# Designing a minibinder against CheD, one mutation at a time

The target is a probable chemoreceptor glutamine deamidase, CheD, from Chloroflexota; the chain shown may be one domain of it. CheD enzymes modify receptors that bacteria use in chemotaxis.

Target sequence: MRAEQENVVVGLGEIKITKDPQVVLTCLGLGSCIGLAAYDPVTRVAAMAHIVLPADKGTTGHSQSPAKYANTAIPALLQEMKAHGGTLGRIVVKLAGGARMSLAAGLDSIFKIGEQNVAATTEALKAAGIRVAASDTGGEQGRTMKLYTESGQVTVVTAGTKTNEL

The binder is a minibinder of 67 residues, built from strands and a helix.

Starting design: MEIKDYIVRIRFEDDPGNGPIVDIIISKRKEDGSEELLIHVTVDGEDVKTLEEAEKAARRIVEVLER

All structures and binding verdicts here come from computation; nothing has been measured in the lab.

## The site

The site is mostly loops. Target residues L12, L28 to C33 and V52 to G58 form one side, and M101 to F111 another. Much of it is hydrophobic, with charges at K68, K112 and E140. Binder strand 4 runs across the middle, strands 2 and 3 reach L53, K68 and Y69, and the helix lies near M101, L107 and F111.

Each variant is compared with the parent, the best design so far, and replaces it only if it comes out ahead.

## Strands 2 to 4 and the helix

Problem: In the parent, I21 on strand 3 touches target L53, while H40 and V41 on strand 4 touch L12 and F111. What do I21H, H40F and V41I do together?

Solution: This variant is less likely to bind, by the model, so the parent stays. Yet H21 still meets L53, F40 keeps L12 and adds C33, and I41 adds G31 and M101. The contacts don't explain the drop, and three mutations at once leave the cause open.

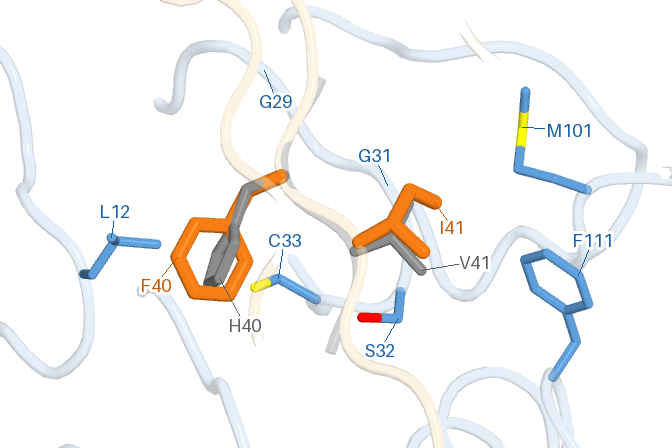
Close-up of H40F and V41I near target residues L12, C33, M101 and F111, with old side chains in gray, new ones in orange and the target in blue. Here and below, any dashes link polar atoms that lie close in one sampled model; the discussion ignores those that don't recur across predictions.

Problem: A57 sits on the helix, lightly touching target I110 and F111. Can A57E, a longer and charged side chain, fit there?

Solution: Predicted affinity decreases sharply, and the parent is kept. The model no longer places residue 57 with confidence. A likely reason is that glutamate brings both bulk and charge to a spot where a small side chain sat beside hydrophobic residues.

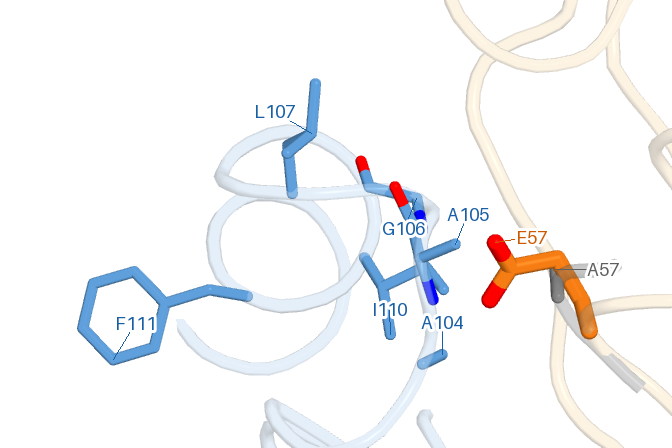
Close-up of A57E beside target residues L107, I110 and F111.

Problem: D15 on strand 2 forms a salt bridge with target K68, hydrogen-bonds to Y69 and touches L53. What does D15T change?

Solution: The variant comes out behind in the prediction and is dropped. T15 keeps only a slight contact with K68. N18 now reaches Y69 but loses its hydrogen bond to the backbone of A55, and T42 gains V52. Threonine has no charge to pair with the lysine, which probably accounts for much of the loss.

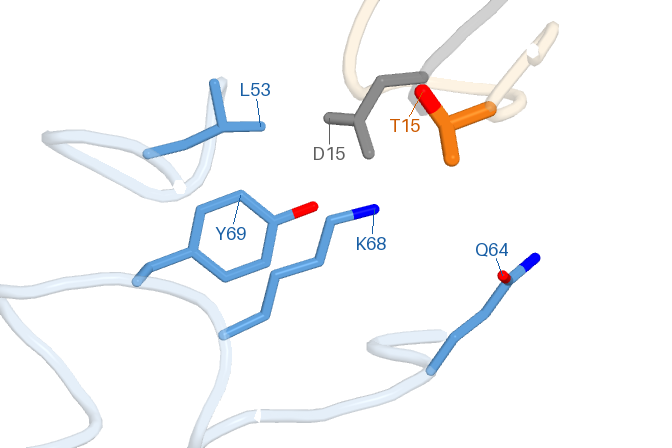
Close-up of D15T near target residues L53, K68 and Y69.

Problem: Return to I21, which rests against L53. Is a much larger aromatic side chain, I21W, a better match?

Solution: No; the modelled interaction gets weaker, and isoleucine remains. W21 holds L53 and adds K68, but its neighbours pay: D15 loses L53 and Y69, and the backbone hydrogen bond between G17 and K57 disappears. Tryptophan's size may be crowding the residues around it.

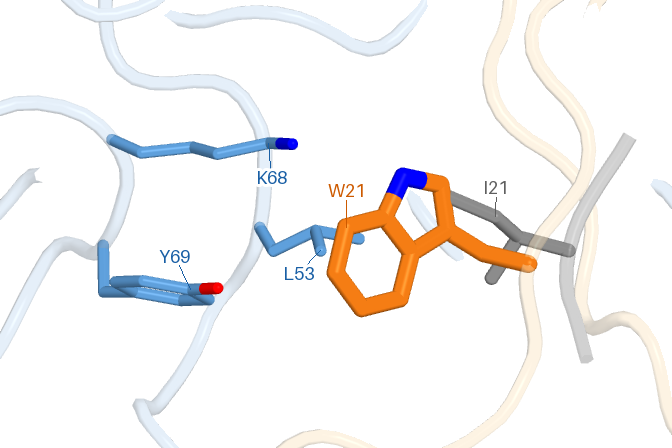
Close-up of I21W near target residues L53, K68 and Y69.

## Along strand 4

Problem: H40 touches target L12, and its backbone pairs with G29, G31 and S32. What does H40F do on its own?

Solution: Predicted affinity increases, and this variant becomes the new parent. F40 keeps L12 and all the backbone pairing. Elsewhere, D47 gains a salt bridge with K112, R60 touches F111, and the backbone of G17 hydrogen-bonds to Y69. A nonpolar ring probably suits L12 better than histidine does. H40F is therefore an unlikely culprit in the first variant.

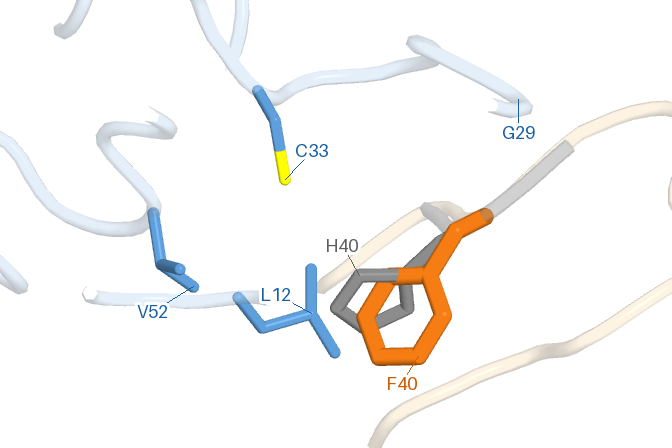
Close-up of H40F near target residues L12, C33 and V52.

Problem: D44, near the end of strand 4, lightly touches target I113, with K112 close by. What if its charge is reversed with D44K?

Solution: The variant falls behind the parent in the prediction, so aspartate stays. K44 makes fuller contact with I113, and I21 regains L53. Against that, D47 loses its salt bridge with K112, and G17 loses its hydrogen bonds to K57 and Y69. Placing a second positive charge near K112 is probably unfavourable.

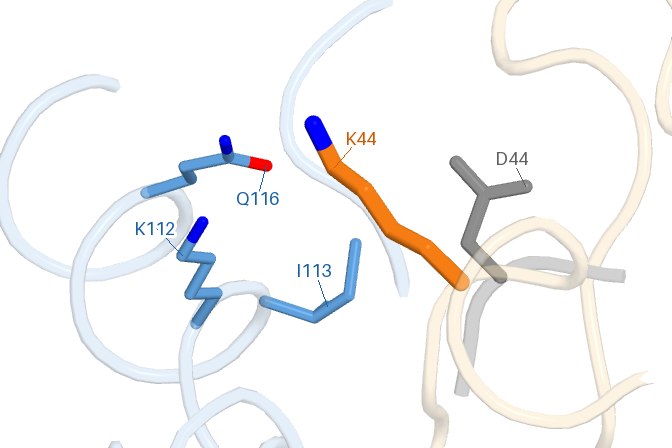
Close-up of D44K near target residues K112 and I113.

Problem: L37 touches L28 and G29; I39 lies against G31, M101 and G142; R60, on the helix, touches L107 and F111 and forms a salt bridge with E140. What happens with L37F, I39T and R60H together?

Solution: The modelled interaction gets stronger, and all three mutations are carried forward. F37 keeps its predecessor's contacts. T39 keeps M101 and hydrogen-bonds to the backbone of G29 and G31. H60 keeps L107 and F111 but gives up the E140 salt bridge. D44 now forms one with K112. The new hydrogen bonds may help, but no single mutation can be credited.

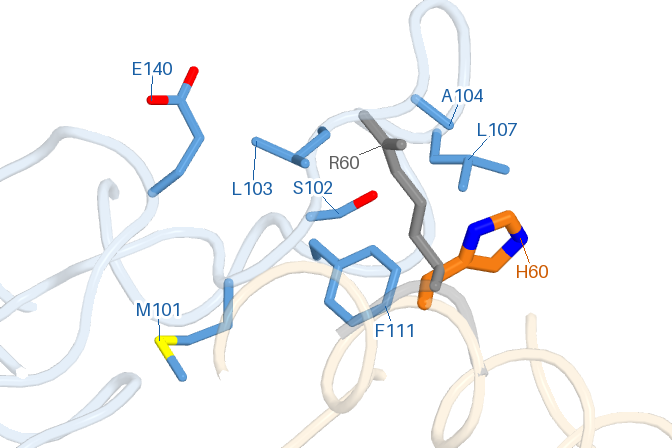
Close-up of R60H near target residues L107, F111 and E140.

Problem: In this new parent, F40 touches L12, C33 and V52. How does histidine, F40H, fare in the changed surroundings?

Solution: It is less likely to bind, by the model, and phenylalanine stays. H40 holds on to L12 but loses C33 and V52, though its backbone gains a hydrogen bond with S32. As before, the likely reason is that a polar ring suits these hydrophobic neighbours less well.

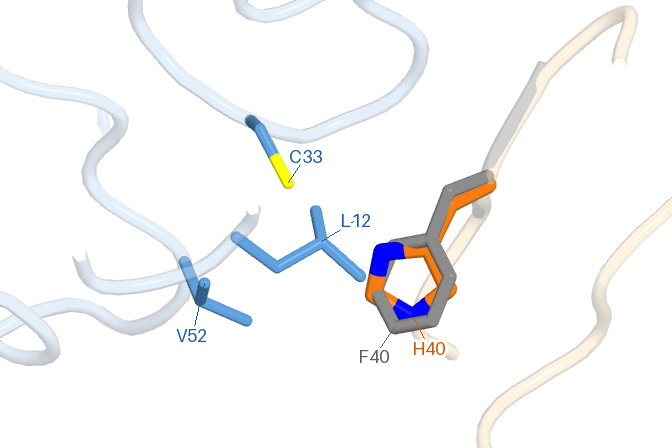
Close-up of F40H near target residues L12, C33 and V52.

Problem: L38, also on strand 4, has only a faint contact with target G29. Does changing the side chain's shape with L38I matter?

Solution: Hardly: the prediction is about level, and the parent is retained. I38 makes the same faint contact, although neighbouring T39 loses M101. With so little of residue 38 meeting the target, a swap between two hydrophobic side chains of equal size would be expected to change little.

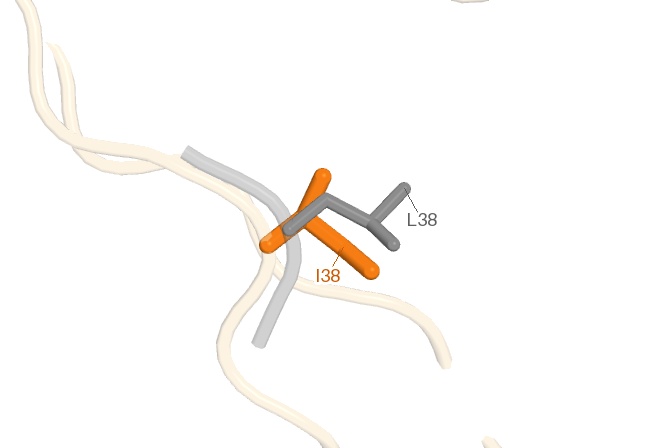
Close-up of L38I, where no target residue lies close enough to be drawn.

## Strand 4 and the helix together

Problem: F37 touches L28 and G29, D44 forms a salt bridge with K112, and I61 on the helix lies against M101 and F111. What do F37L, D44Q and I61P do as a set?

Solution: The variant comes out far behind in the prediction and is rejected. None of the three new residues is placed with confidence, so there are no reliable new contacts to read. Proline tends to disrupt a helix, making I61P a plausible main cause, but the set doesn't isolate it.

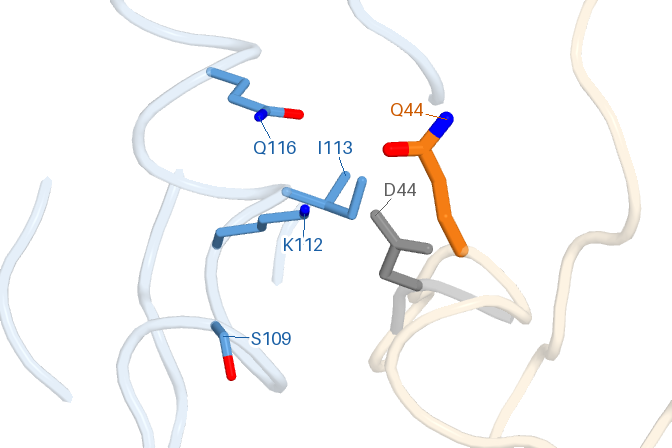
Close-up of D44Q, with the variant laid onto the earlier design's pose, near target residues K112 and I113.

Problem: F37 touches L28 and G29, V41 meets M101 and F111, and R67, past the helix, touches L103. How does the set F37L, V41I and R67A compare?

Solution: Predicted affinity decreases, and the parent holds. L37 keeps both contacts and I41 adds G31 and S32, but A67 has no steady contact with the target. T39 also loses M101 and its hydrogen bonds to G29 and G31. E13 gains a salt bridge with K68, which doesn't offset the rest. Alanine may simply be too short to reach L103, but the blame can't be divided.

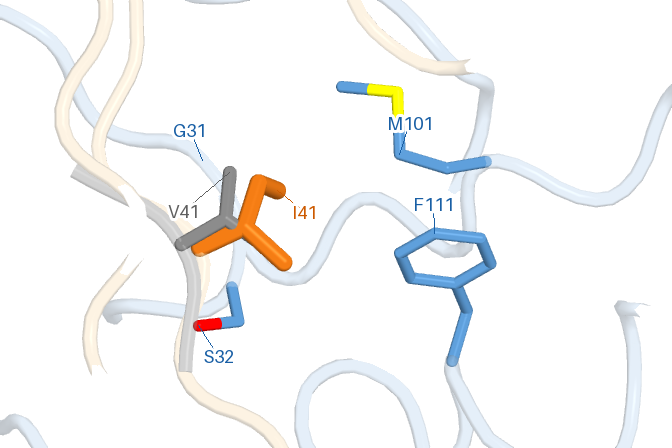
Close-up of V41I near target residues G31, S32, M101 and F111.

Problem: A57 on the helix is already small. Does trimming it further with A57G leave the interface intact?

Solution: The variant is much less likely to bind, by the model, so alanine stays. G57 makes the same light contacts with I110 and F111, but T39 loses M101, and D44 loses K112 along with its salt bridge. Glycine has essentially no side chain, and even alanine's small one may be needed here.

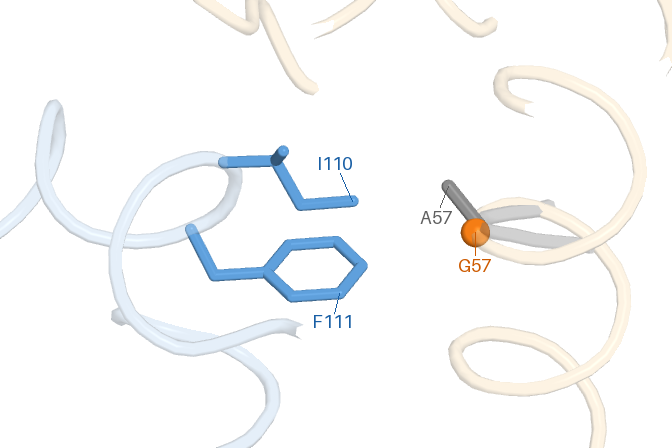
Close-up of A57G near target residues I110 and F111.

## The loop after strand 4 and its surroundings

Problem: D47, in the loop after strand 4, touches S109 and I110 and forms a salt bridge with K112. What does D47K do?

Solution: It comes out ahead in the prediction and becomes the parent. K47 keeps S109 and I110 but loses the salt bridge. Elsewhere, E13 pairs with K68, N18 touches P54 and D44 touches I110. Since lysine would be expected to repel K112, the local contacts don't explain the gain; those elsewhere may contribute.

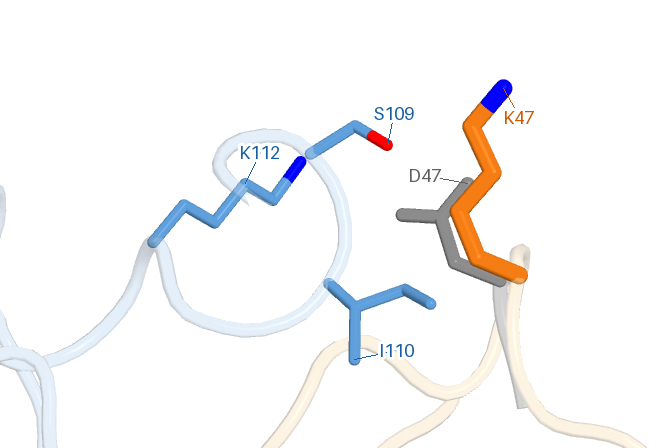
Close-up of D47K near target residues S109, I110 and K112.

Problem: H60 on the helix rests against L107 and F111. Would a fully nonpolar ring, H60F, do the same job?

Solution: The modelled interaction gets much weaker, and histidine stays. F60 keeps L107 but loses F111, while T39 loses M101 and V64 loses Q141. The two side chains are both aromatic, so histidine's polarity may matter here.

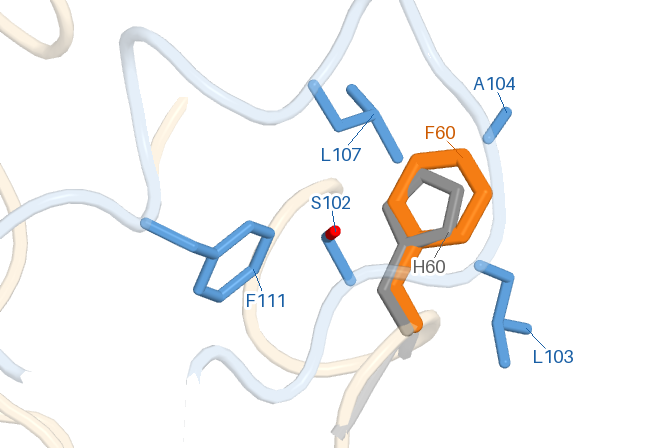
Close-up of H60F near target residues L107 and F111.

Problem: T39 hydrogen-bonds to the backbone of G29 and G31, T42's backbone does so to S32, and K47 touches S109 and I110. What follows from T39I, T42P and K47D?

Solution: Predicted affinity drops by a large margin, and the parent is unchanged. I39 touches G29, L30, G31 and M101 but loses both hydrogen bonds. P42 gains L53 but loses the bond to S32. D47 regains its salt bridge with K112, while D44 loses its backbone pairing with I110. Lost hydrogen bonding along strand 4 is a reasonable suspect, though not an isolated one.

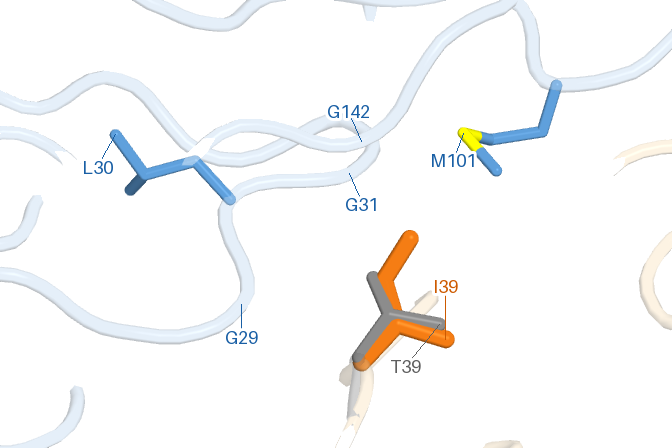
Close-up of T39I near target residues G29, L30, G31 and M101.

Problem: K47 touches S109 and I110. Is its charge needed, or will K47L serve?

Solution: The model sees practically no difference, so the parent keeps lysine. L47 makes the same two contacts. This suggests that the positive charge adds little and that the side chain's nonpolar length is enough.

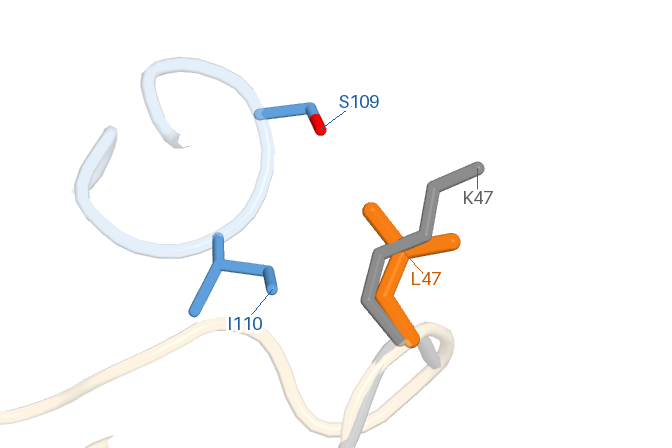
Close-up of K47L near target residues S109 and I110.

Problem: V43 on strand 4 lies against I110 and F111. Can a small polar residue, V43S, replace it?

Solution: The variant falls far behind in the prediction, and valine stays. S43 hydrogen-bonds to the backbone of I110 but loses the hydrophobic contacts, and D44 loses both its backbone pairing and its contact with I110. A polar side chain is probably a poor match for these two hydrophobic residues.

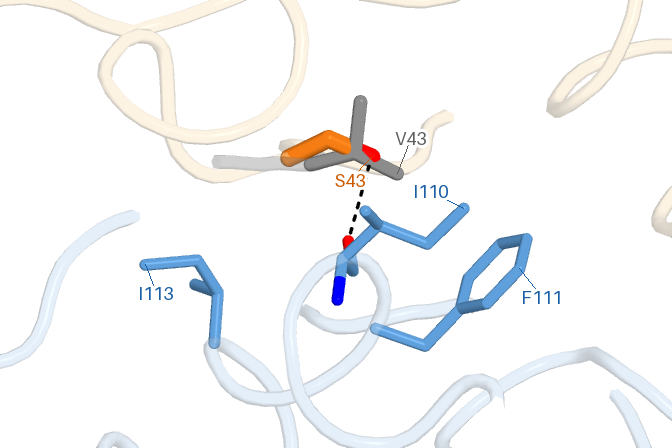
Close-up of V43S near target residues I110, F111 and I113.

## The finished design

The overall best is the parent that emerged from D47K. It carries L37F, I39T, H40F, D47K and R60H, and is predicted to bind far better than the starting design.

Final design: MEIKDYIVRIRFEDDPGNGPIVDIIISKRKEDGSEEFLTFVTVDGEKVKTLEEAEKAARHIVEVLER

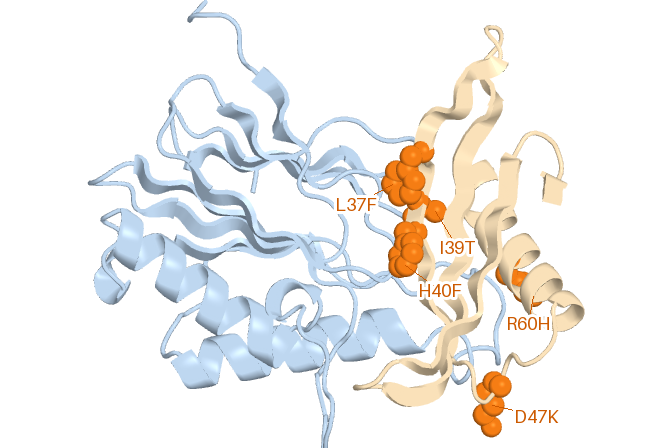
The whole final complex, with the target in pale blue, the binder in pale orange and the side chains that differ from the start as orange spheres.

## What this target wants from a binder

The predictions favor a hydrophobic strand 4 with polar contacts around it. Position 40 wants phenylalanine, which beat histidine in both direct comparisons, near L12, C33 and V52. Position 43 wants a hydrophobic side chain such as valine against I110 and F111; avoid serine.

Acids belong opposite the lysines. Keep aspartate at 15 for K68 and at 44 for K112, and avoid lysine at 44. Position 47 is different: lysine beat aspartate despite K112 nearby, and leucine did as well as lysine.

On the helix, position 57 wants alanine, since both glutamate and glycine cost a great deal. Position 60 favors histidine over phenylalanine; its advantage over arginine was seen only alongside other mutations. At 21, isoleucine is favored over tryptophan, while position 38 tolerates either leucine or isoleucine.

Other lessons are tentative because the mutations came in groups. Threonine at 39 and phenylalanine at 37 look favorable, and proline at 42 or 61, isoleucine at 41 and alanine at 67 look risky, but none was tested alone.